# Nanobody substitutions against a KANL3/Tex30 alpha/beta hydrolase-like protein

A glutamate on a target helix stood out at this site, surrounded by side chains from all three CDR loops and the framework of a 112-residue nanobody. The target was a KANL3/Tex30 alpha/beta hydrolase-like domain-containing protein from Actinomycetota, or possibly one domain of it. All structures and changes in binding described here were predicted, not measured.

Target sequence: MREFAKQLQCETEQLVIGGRSMGGRMCTMAASDEIDPLKVLGVACIGYPLHPPKKPDQLRTAHFGNLHNPLLFISGARDEFGTPEELALAWKLLPNQPTVHMIEKGRHELRDADVQVALLVTQWLQNL

Starting nanobody: EVQLVESGGGLVQAGGSLRLSCVASGIDLSKGATAWYRQPPGNERDWVATIYGDTTVYADSVKGRFTVSRDNAKNTLYLQMNSLEPEDTATYYCWDSYAKIWGQGTLVTVSS

Predicted complex (target, then binder):
Amino acid sequence: MREFAKQLQCETEQLVIGGRSMGGRMCTMAASDEIDPLKVLGVACIGYPLHPPKKPDQLRTAHFGNLHNPLLFISGARDEFGTPEELALAWKLLPNQPTVHMIEKGRHELRDADVQVALLVTQWLQNL
Amino acid sequence: EVQLVESGGGLVQAGGSLRLSCVASGIDLSKGATAWYRQPPGNERDWVATIYGDTTVYADSVKGRFTVSRDNAKNTLYLQMNSLEPEDTATYYCWDSYAKIWGQGTLVTVSS
């Protein structure tokens, strides 16, 4: 499920990558690598783990300044890895405006939100 | 002294509108992300909307009905609430992420 966007890959070598939690973060790091960035059409992050729980000063945004790809962030508003306010500040570090969705009662696992997440990802892919 | 003061709550019939204000003192709201949260009677405080710069995000339950805005000259956060429903009944709180403070809350009651 972390690689859901790959299922929509056409036969060209142009990819959308992404994942849940750390998997999504690793995709953002691969796409923004200073030496050998992975050339992708977009990156989707489901539950981006902005900081460790209860450690909001340990931000995982050092690579955001070089992250030029179209981005999708889908996160829970009750996610202990980043609140809507913390994410809103972090998104301003990006060179381009991301597509964002907050799931009102969602926690980090986004349990019981699979259908909603799939619809949001599909809609985003259709508008790339 | 640093504080956030909400106002504009009250009793309104379903389908009606209210505008909430949150006036900040001792801090500059433009320095961080600011937000509205609400606490329905007997329930947890739930996120409603966040604004930072030009970025706004809304809870799905209020999207299309509520609008958050900020007037930097007045150091005031607003929440325009339209098409109110009884489920919107709650105490509404302002939150500032830079100063990490809450306001005292303003009660909104939506009758059917």

Numbering ran sequentially along each chain, without an antibody scheme. The glutamate, target Glu85, accepted hydrogen bonds from binder Tyr37 and Thr50 and lay against binder Ala33, Ala35, Trp95 and Ser97. Every substitution was made in the binder, and each variant was built on and compared with the best design so far, called the reference.

## p.Gly53Ser

Our calculations indicated that p.Gly53Ser was roughly neutral toward complex formation, and the reference stayed. Gly53 in CDR2 had no stable target contact, and serine only grazed target Lys92, apparently too lightly to matter.

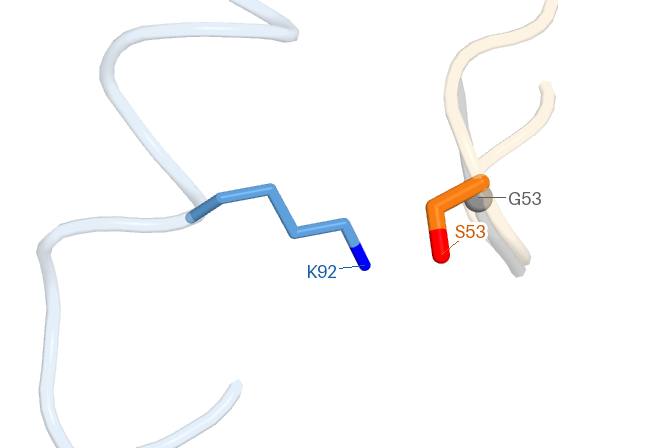
p.Gly53Ser beside target Lys92, with the old side chain gray, the new one orange and target residues blue, as in all close-ups. Dashes in these pictures mark polar contacts in a single prediction; the text counts only contacts that most of the models share.

## p.Ser97Arg

Relative to the reference, p.Ser97Arg was predicted to strongly disfavor complex formation and was dropped. Ser97 in CDR3 had rested against target Glu85; with arginine, the binder could not be placed reliably. Arginine can pair with glutamate, but its bulk probably outweighed that attraction in this crowded spot.

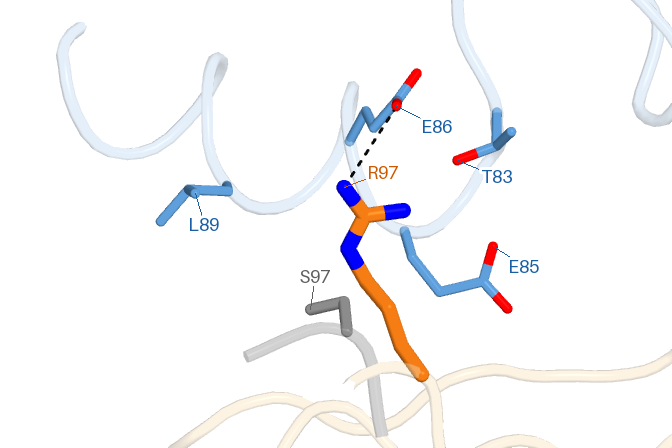
p.Ser97Arg with target Thr83, Glu85, Glu86 and Leu89.

## p.Tyr52Arg/p.Asp54Asn

Had the binder taken on p.Tyr52Arg/p.Asp54Asn, the predicted result would have been a large loss of binding, so neither was kept. In CDR2, Tyr52 had covered target Ala88, Leu89 and Lys92, while Asp54 brushed Lys92. No dependable complex emerged for the variant. Losing the ring from this largely nonpolar patch was a plausible cause, though the substitutions were not separated.

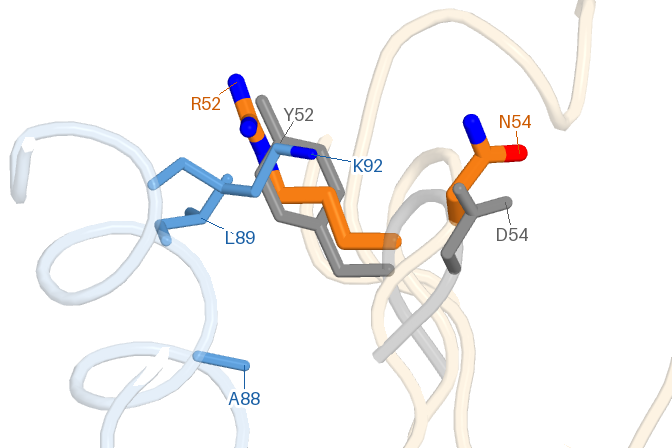
p.Tyr52Arg/p.Asp54Asn with target Ala88, Leu89 and Lys92.

## p.Thr50Arg

In the p.Thr50Arg variant, modelled binding was far weaker than in the reference, which was retained. Thr50 in CDR2 had fitted against target Pro84 and Glu85 and hydrogen-bonded to the latter. Arginine left the binding arrangement uncertain, probably because a long side chain could not stand in for a compact hydroxyl-bearing one.

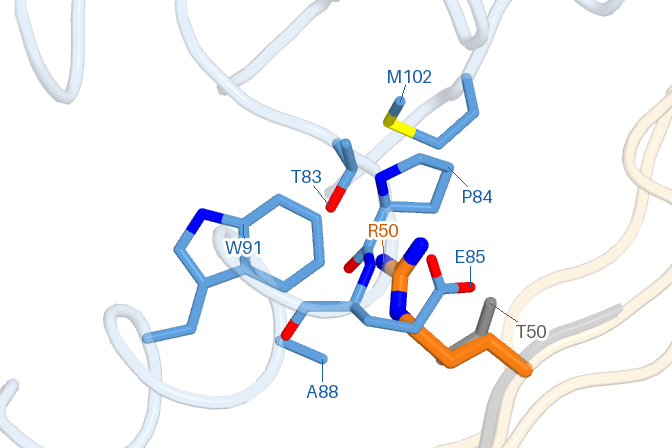
p.Thr50Arg, overlaid on the earlier design's pose, with target Pro84, Glu85, Trp91 and Met102.

## p.Ala35Gly

Note: p.Ala35Gly was expected to strengthen the complex greatly, and the variant became the reference. Ala35 in CDR1 had pressed against target Glu85, whereas glycine hardly reached it. Removing the methyl group may have relieved crowding and let the glutamate settle among its hydrogen-bond partners.

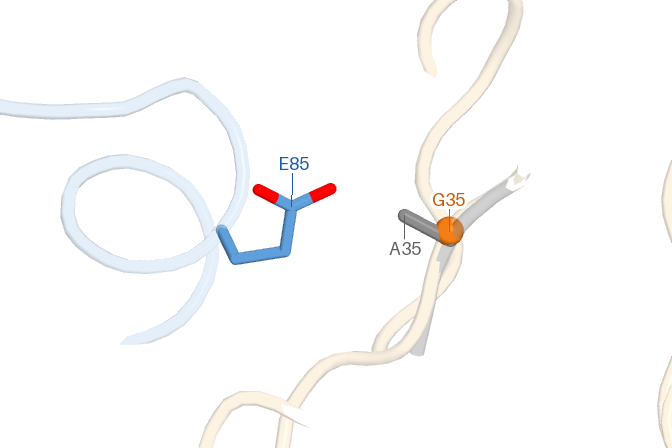
p.Ala35Gly with target Glu85.

## p.Tyr52Asp

Our calculations indicated that p.Tyr52Asp strongly disfavored complex formation, and tyrosine stayed. The variant had no well-defined position on the target. Short, charged aspartate was presumably a poor replacement for a ring lying across target Ala88, Leu89 and Lys92, despite the lysine's opposite charge.

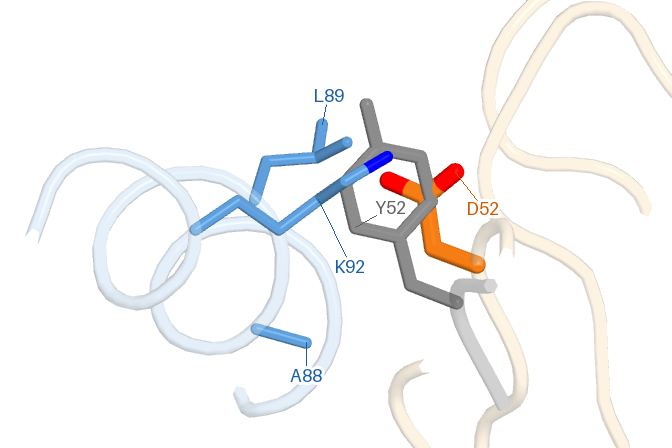
p.Tyr52Asp with target Ala88, Leu89 and Lys92.

## p.Tyr52Glu/p.Thr55Lys

Relative to the reference, p.Tyr52Glu/p.Thr55Lys appeared in the calculations to disfavor the complex heavily and was discarded. It removed both the Tyr52 ring and the Thr55 side chain, from a residue that had hydrogen-bonded to target Lys92, and no trustworthy new contacts could be assigned. Lost packing or repulsion between lysines could each have contributed.

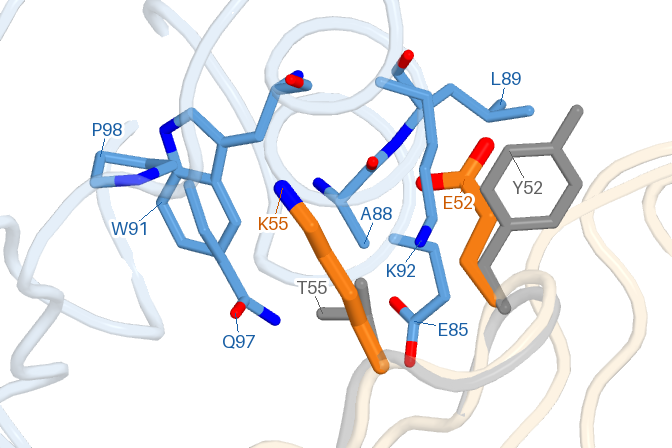
p.Tyr52Glu/p.Thr55Lys, overlaid on the earlier design's pose, with target Ala88, Leu89, Trp91 and Lys92.

## p.Thr34Leu

When the binder took on p.Thr34Leu, the predicted result was improved binding, and Leu34 joined Gly35 in the reference. This CDR1 position only skimmed target Glu85 before and after, so the contacts did not explain the gain. Leucine may have supported the loop from within the nanobody.

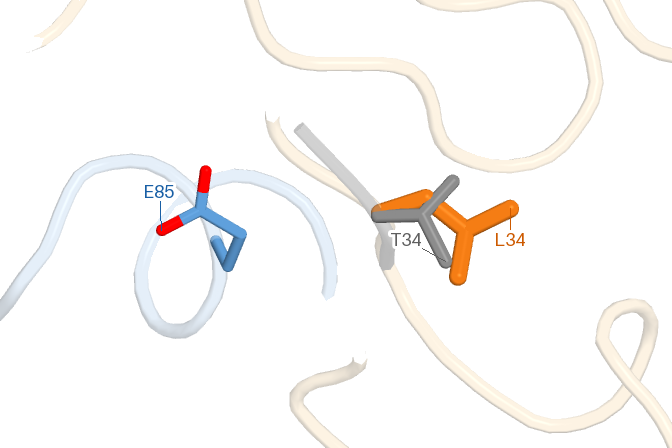
p.Thr34Leu with target Glu85.

## p.Leu34Thr/p.Thr56Ile

In the p.Leu34Thr/p.Thr56Ile variant, computed binding was weaker than in the reference, and both were set aside. Position 34 kept its marginal contact with target Glu85, and position 56 in CDR2 had no lasting contact as either residue. The loss was consistent with undoing the preceding gain, leaving the effect of Ile56 unknown.

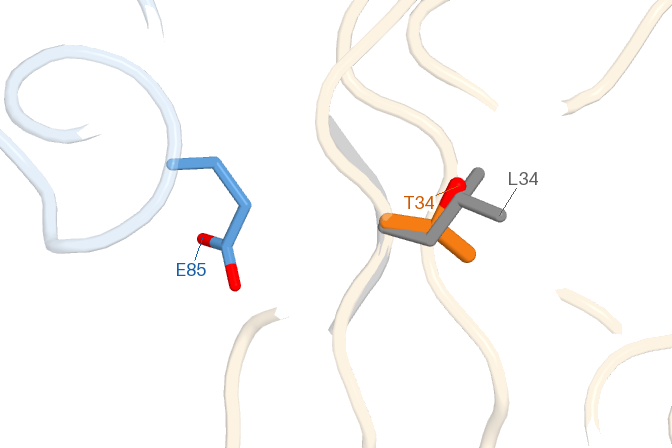
p.Leu34Thr with target Glu85.

## p.Ala99Ser

Note: p.Ala99Ser was expected to leave the complex essentially unchanged, and the reference stood. Neither residue at this CDR3 position engaged the target consistently, so the added hydroxyl had no evident partner there.

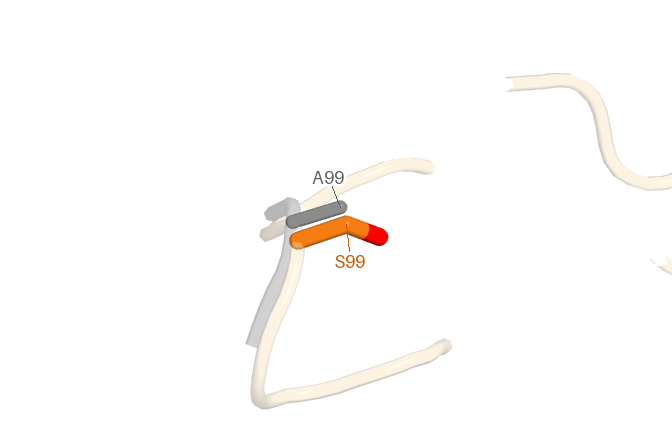
p.Ala99Ser, with no target residue near enough to be drawn.

## p.Lys100Met

Our calculations indicated that p.Lys100Met strongly disfavored complex formation, so lysine was retained. Lys100 in CDR3 had made a glancing contact with target Pro56, which methionine did not maintain. So small a difference hardly explained the loss; the charge may have mattered at longer range or helped shape the loop.

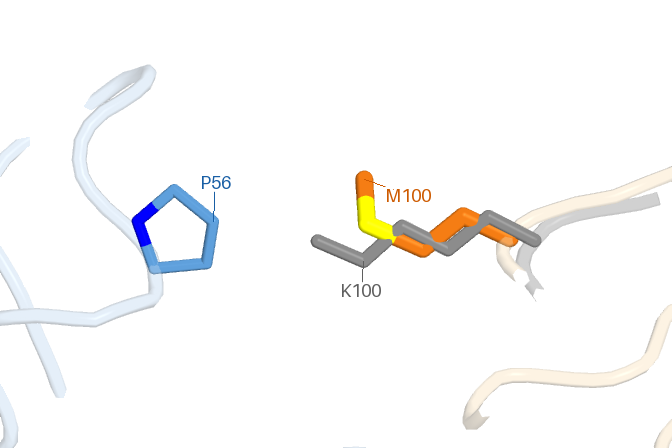
p.Lys100Met with target Pro56.

## p.Tyr52Trp

Relative to the reference, p.Tyr52Trp was predicted to disfavor complex formation and was not adopted. Tryptophan still met target Ala88 and Lys92, but exchanged Leu89 for Trp91 and Val100. Other reference contacts disappeared: binder Asp54's salt bridge and binder Thr55's hydrogen bond to target Lys92, and binder Val57's packing against target Met102. The larger ring seemed to gain its reach at its neighbors' expense.

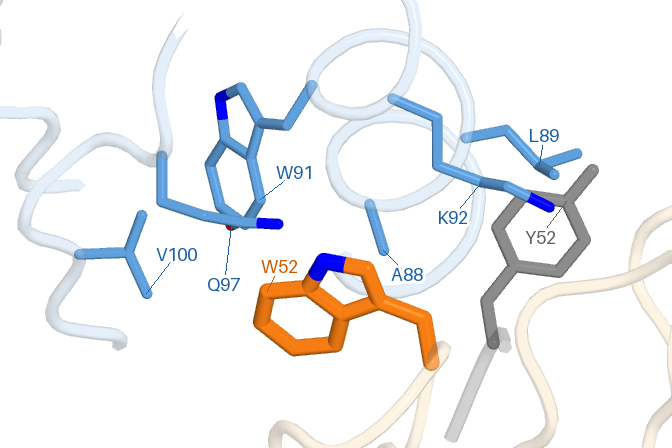
p.Tyr52Trp with target Ala88, Leu89, Trp91, Lys92 and Val100.

## p.Gly35Leu

Had the binder taken on p.Gly35Leu, the expected result would have been a large loss of binding, so glycine stayed. Gly35 had scarcely touched target Glu85, and with leucine no convincing bound arrangement was found. The branched side chain probably filled space the glutamate needed.

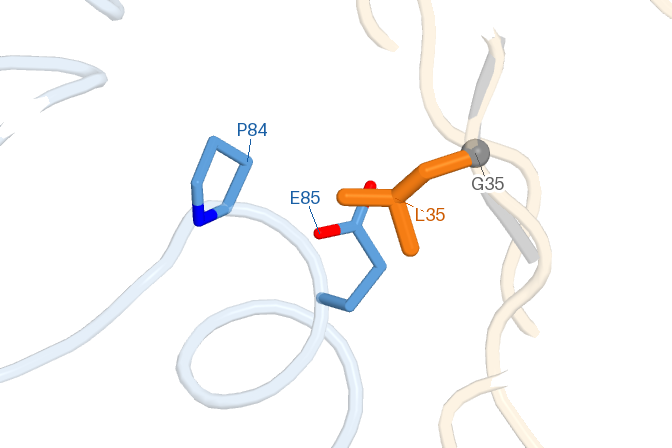
p.Gly35Leu, overlaid on the earlier design's pose, with target Pro84 and Glu85.

## p.Thr50Arg with Leu34 and Gly35 in place

In this p.Thr50Arg variant, predicted binding was again far weaker than in the reference, and threonine stayed. Its contacts with target Pro84 and Glu85, hydrogen bond included, gave way to an unresolved interface. Any room opened by Gly35 apparently did not suffice for arginine.

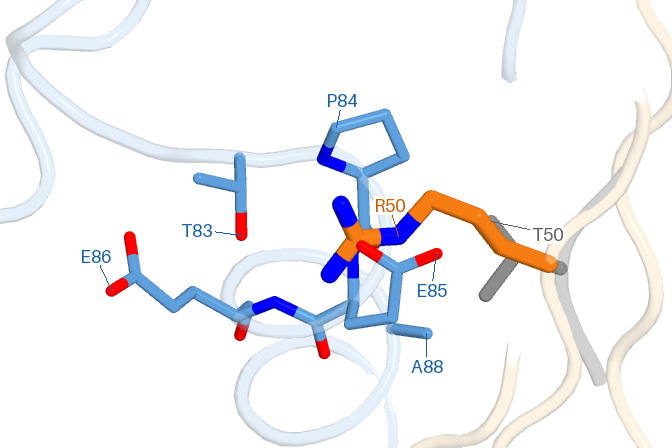
p.Thr50Arg, overlaid on the earlier design's pose, with target Thr83, Pro84, Glu85, Glu86 and Ala88.

## p.Gly35Ala

Note: p.Gly35Ala was expected to weaken the complex greatly and was rejected. The restored methyl group turned a faint contact with target Glu85 back into close packing. This mirrored the earlier gain and supported the idea that contact here amounted to crowding.

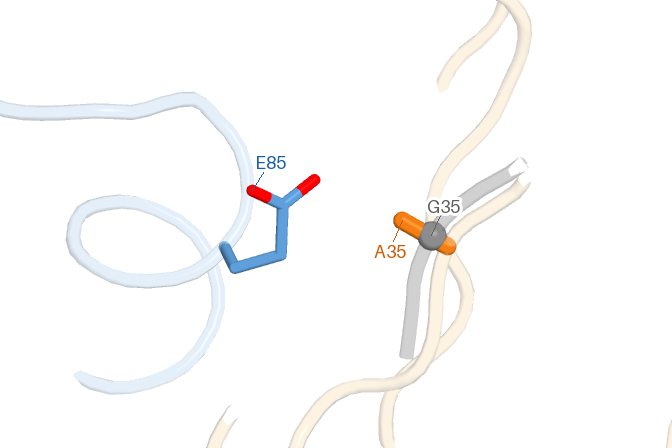
p.Gly35Ala with target Glu85.

## p.Tyr52His

Our calculations indicated that p.Tyr52His disfavored complex formation, and the reference was unchanged. Histidine kept the contacts with target Ala88, Leu89 and Lys92, but binder Asp54 lost its salt bridge to that lysine. Like tryptophan, it cost less than aspartate had, suggesting that a ring helped and that tyrosine best suited the surrounding loop.

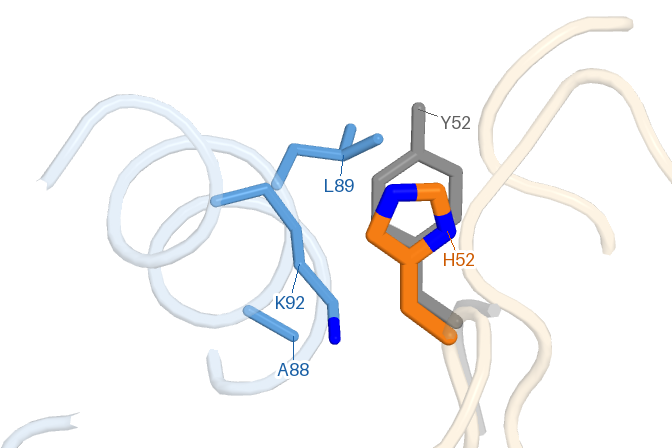
p.Tyr52His with target Ala88, Leu89 and Lys92.

## p.Val57Leu/p.Ala99Ser

Relative to the reference, p.Val57Leu/p.Ala99Ser was predicted to favor complex formation, and both were carried forward. Val57 in CDR2 had leaned on target Met102, whereas the longer leucine lay against target Trp91, whose ring offers a broad nonpolar surface. Position 99 still made no regular contact. Because p.Ala99Ser alone had been neutral on the same reference, Leu57 was the likely source of the gain.

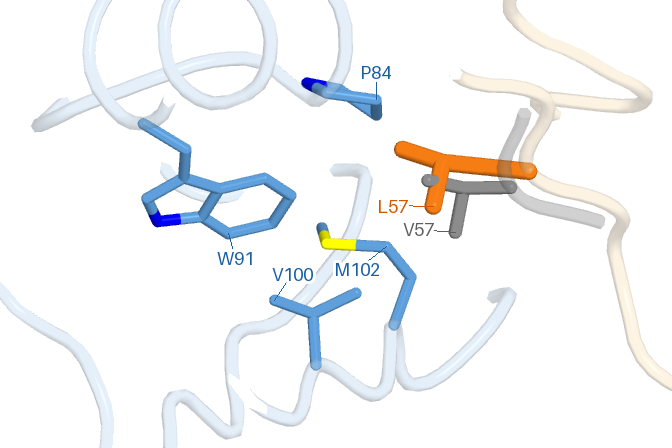
p.Val57Leu with target Pro84, Trp91, Val100 and Met102.

## The p.Thr34Leu/p.Ala35Gly/p.Val57Leu/p.Ala99Ser design

The best design overall combined these four substitutions. It was predicted to bind far better than the starting nanobody, and its interface was modelled with confidence.

Final nanobody: EVQLVESGGGLVQAGGSLRLSCVASGIDLSKGALGWYRQPPGNERDWVATIYGDTTLYADSVKGRFTVSRDNAKNTLYLQMNSLEPEDTATYYCWDSYSKIWGQGTLVTVSS

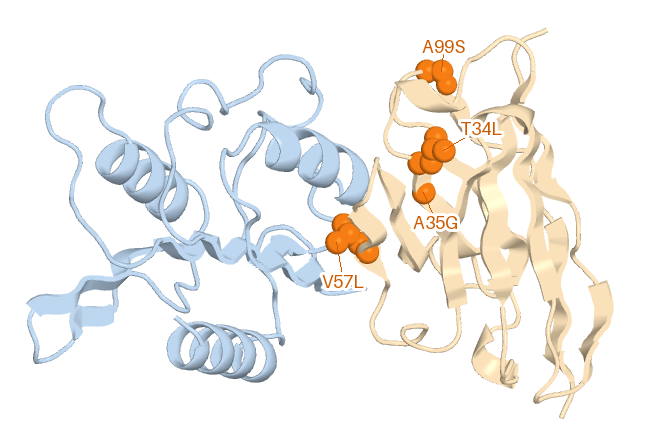
The whole final complex, with the target pale blue, the binder pale orange and side chains that differ from the start as orange spheres.

## What the predictions favored

The predictions favored an uncrowded pocket for target Glu85: hydroxyl groups at binder Tyr37 and Thr50, packing from Ala33 and Trp95, and glycine at 35. Alanine or leucine at 35 and arginine at 50 or 97 were strongly disfavored, so fit appeared to matter more than opposite charge.

Further along that helix, the predictions preferred binder Tyr52 across target Ala88, Leu89 and Lys92, with binder Thr55 hydrogen-bonding to the lysine and nonpolar Leu57 against target Trp91. Other rings at 52 fared worse, and every variant with a charged residue there fared far worse. Binder Leu34 and Lys100 were also preferred, although neither had much target contact.

The remaining contacts persisted but were never varied. Acidic binder Glu44 and Asp46 paired with the target's basic patch of Arg78, Lys105 and Arg107, and aromatic binder Trp47 covered target Ala77, Pro84 and Met102. Binder Ala59 and Ser61 met target Glu104, while binder Asp60 hydrogen-bonded to target Gln116.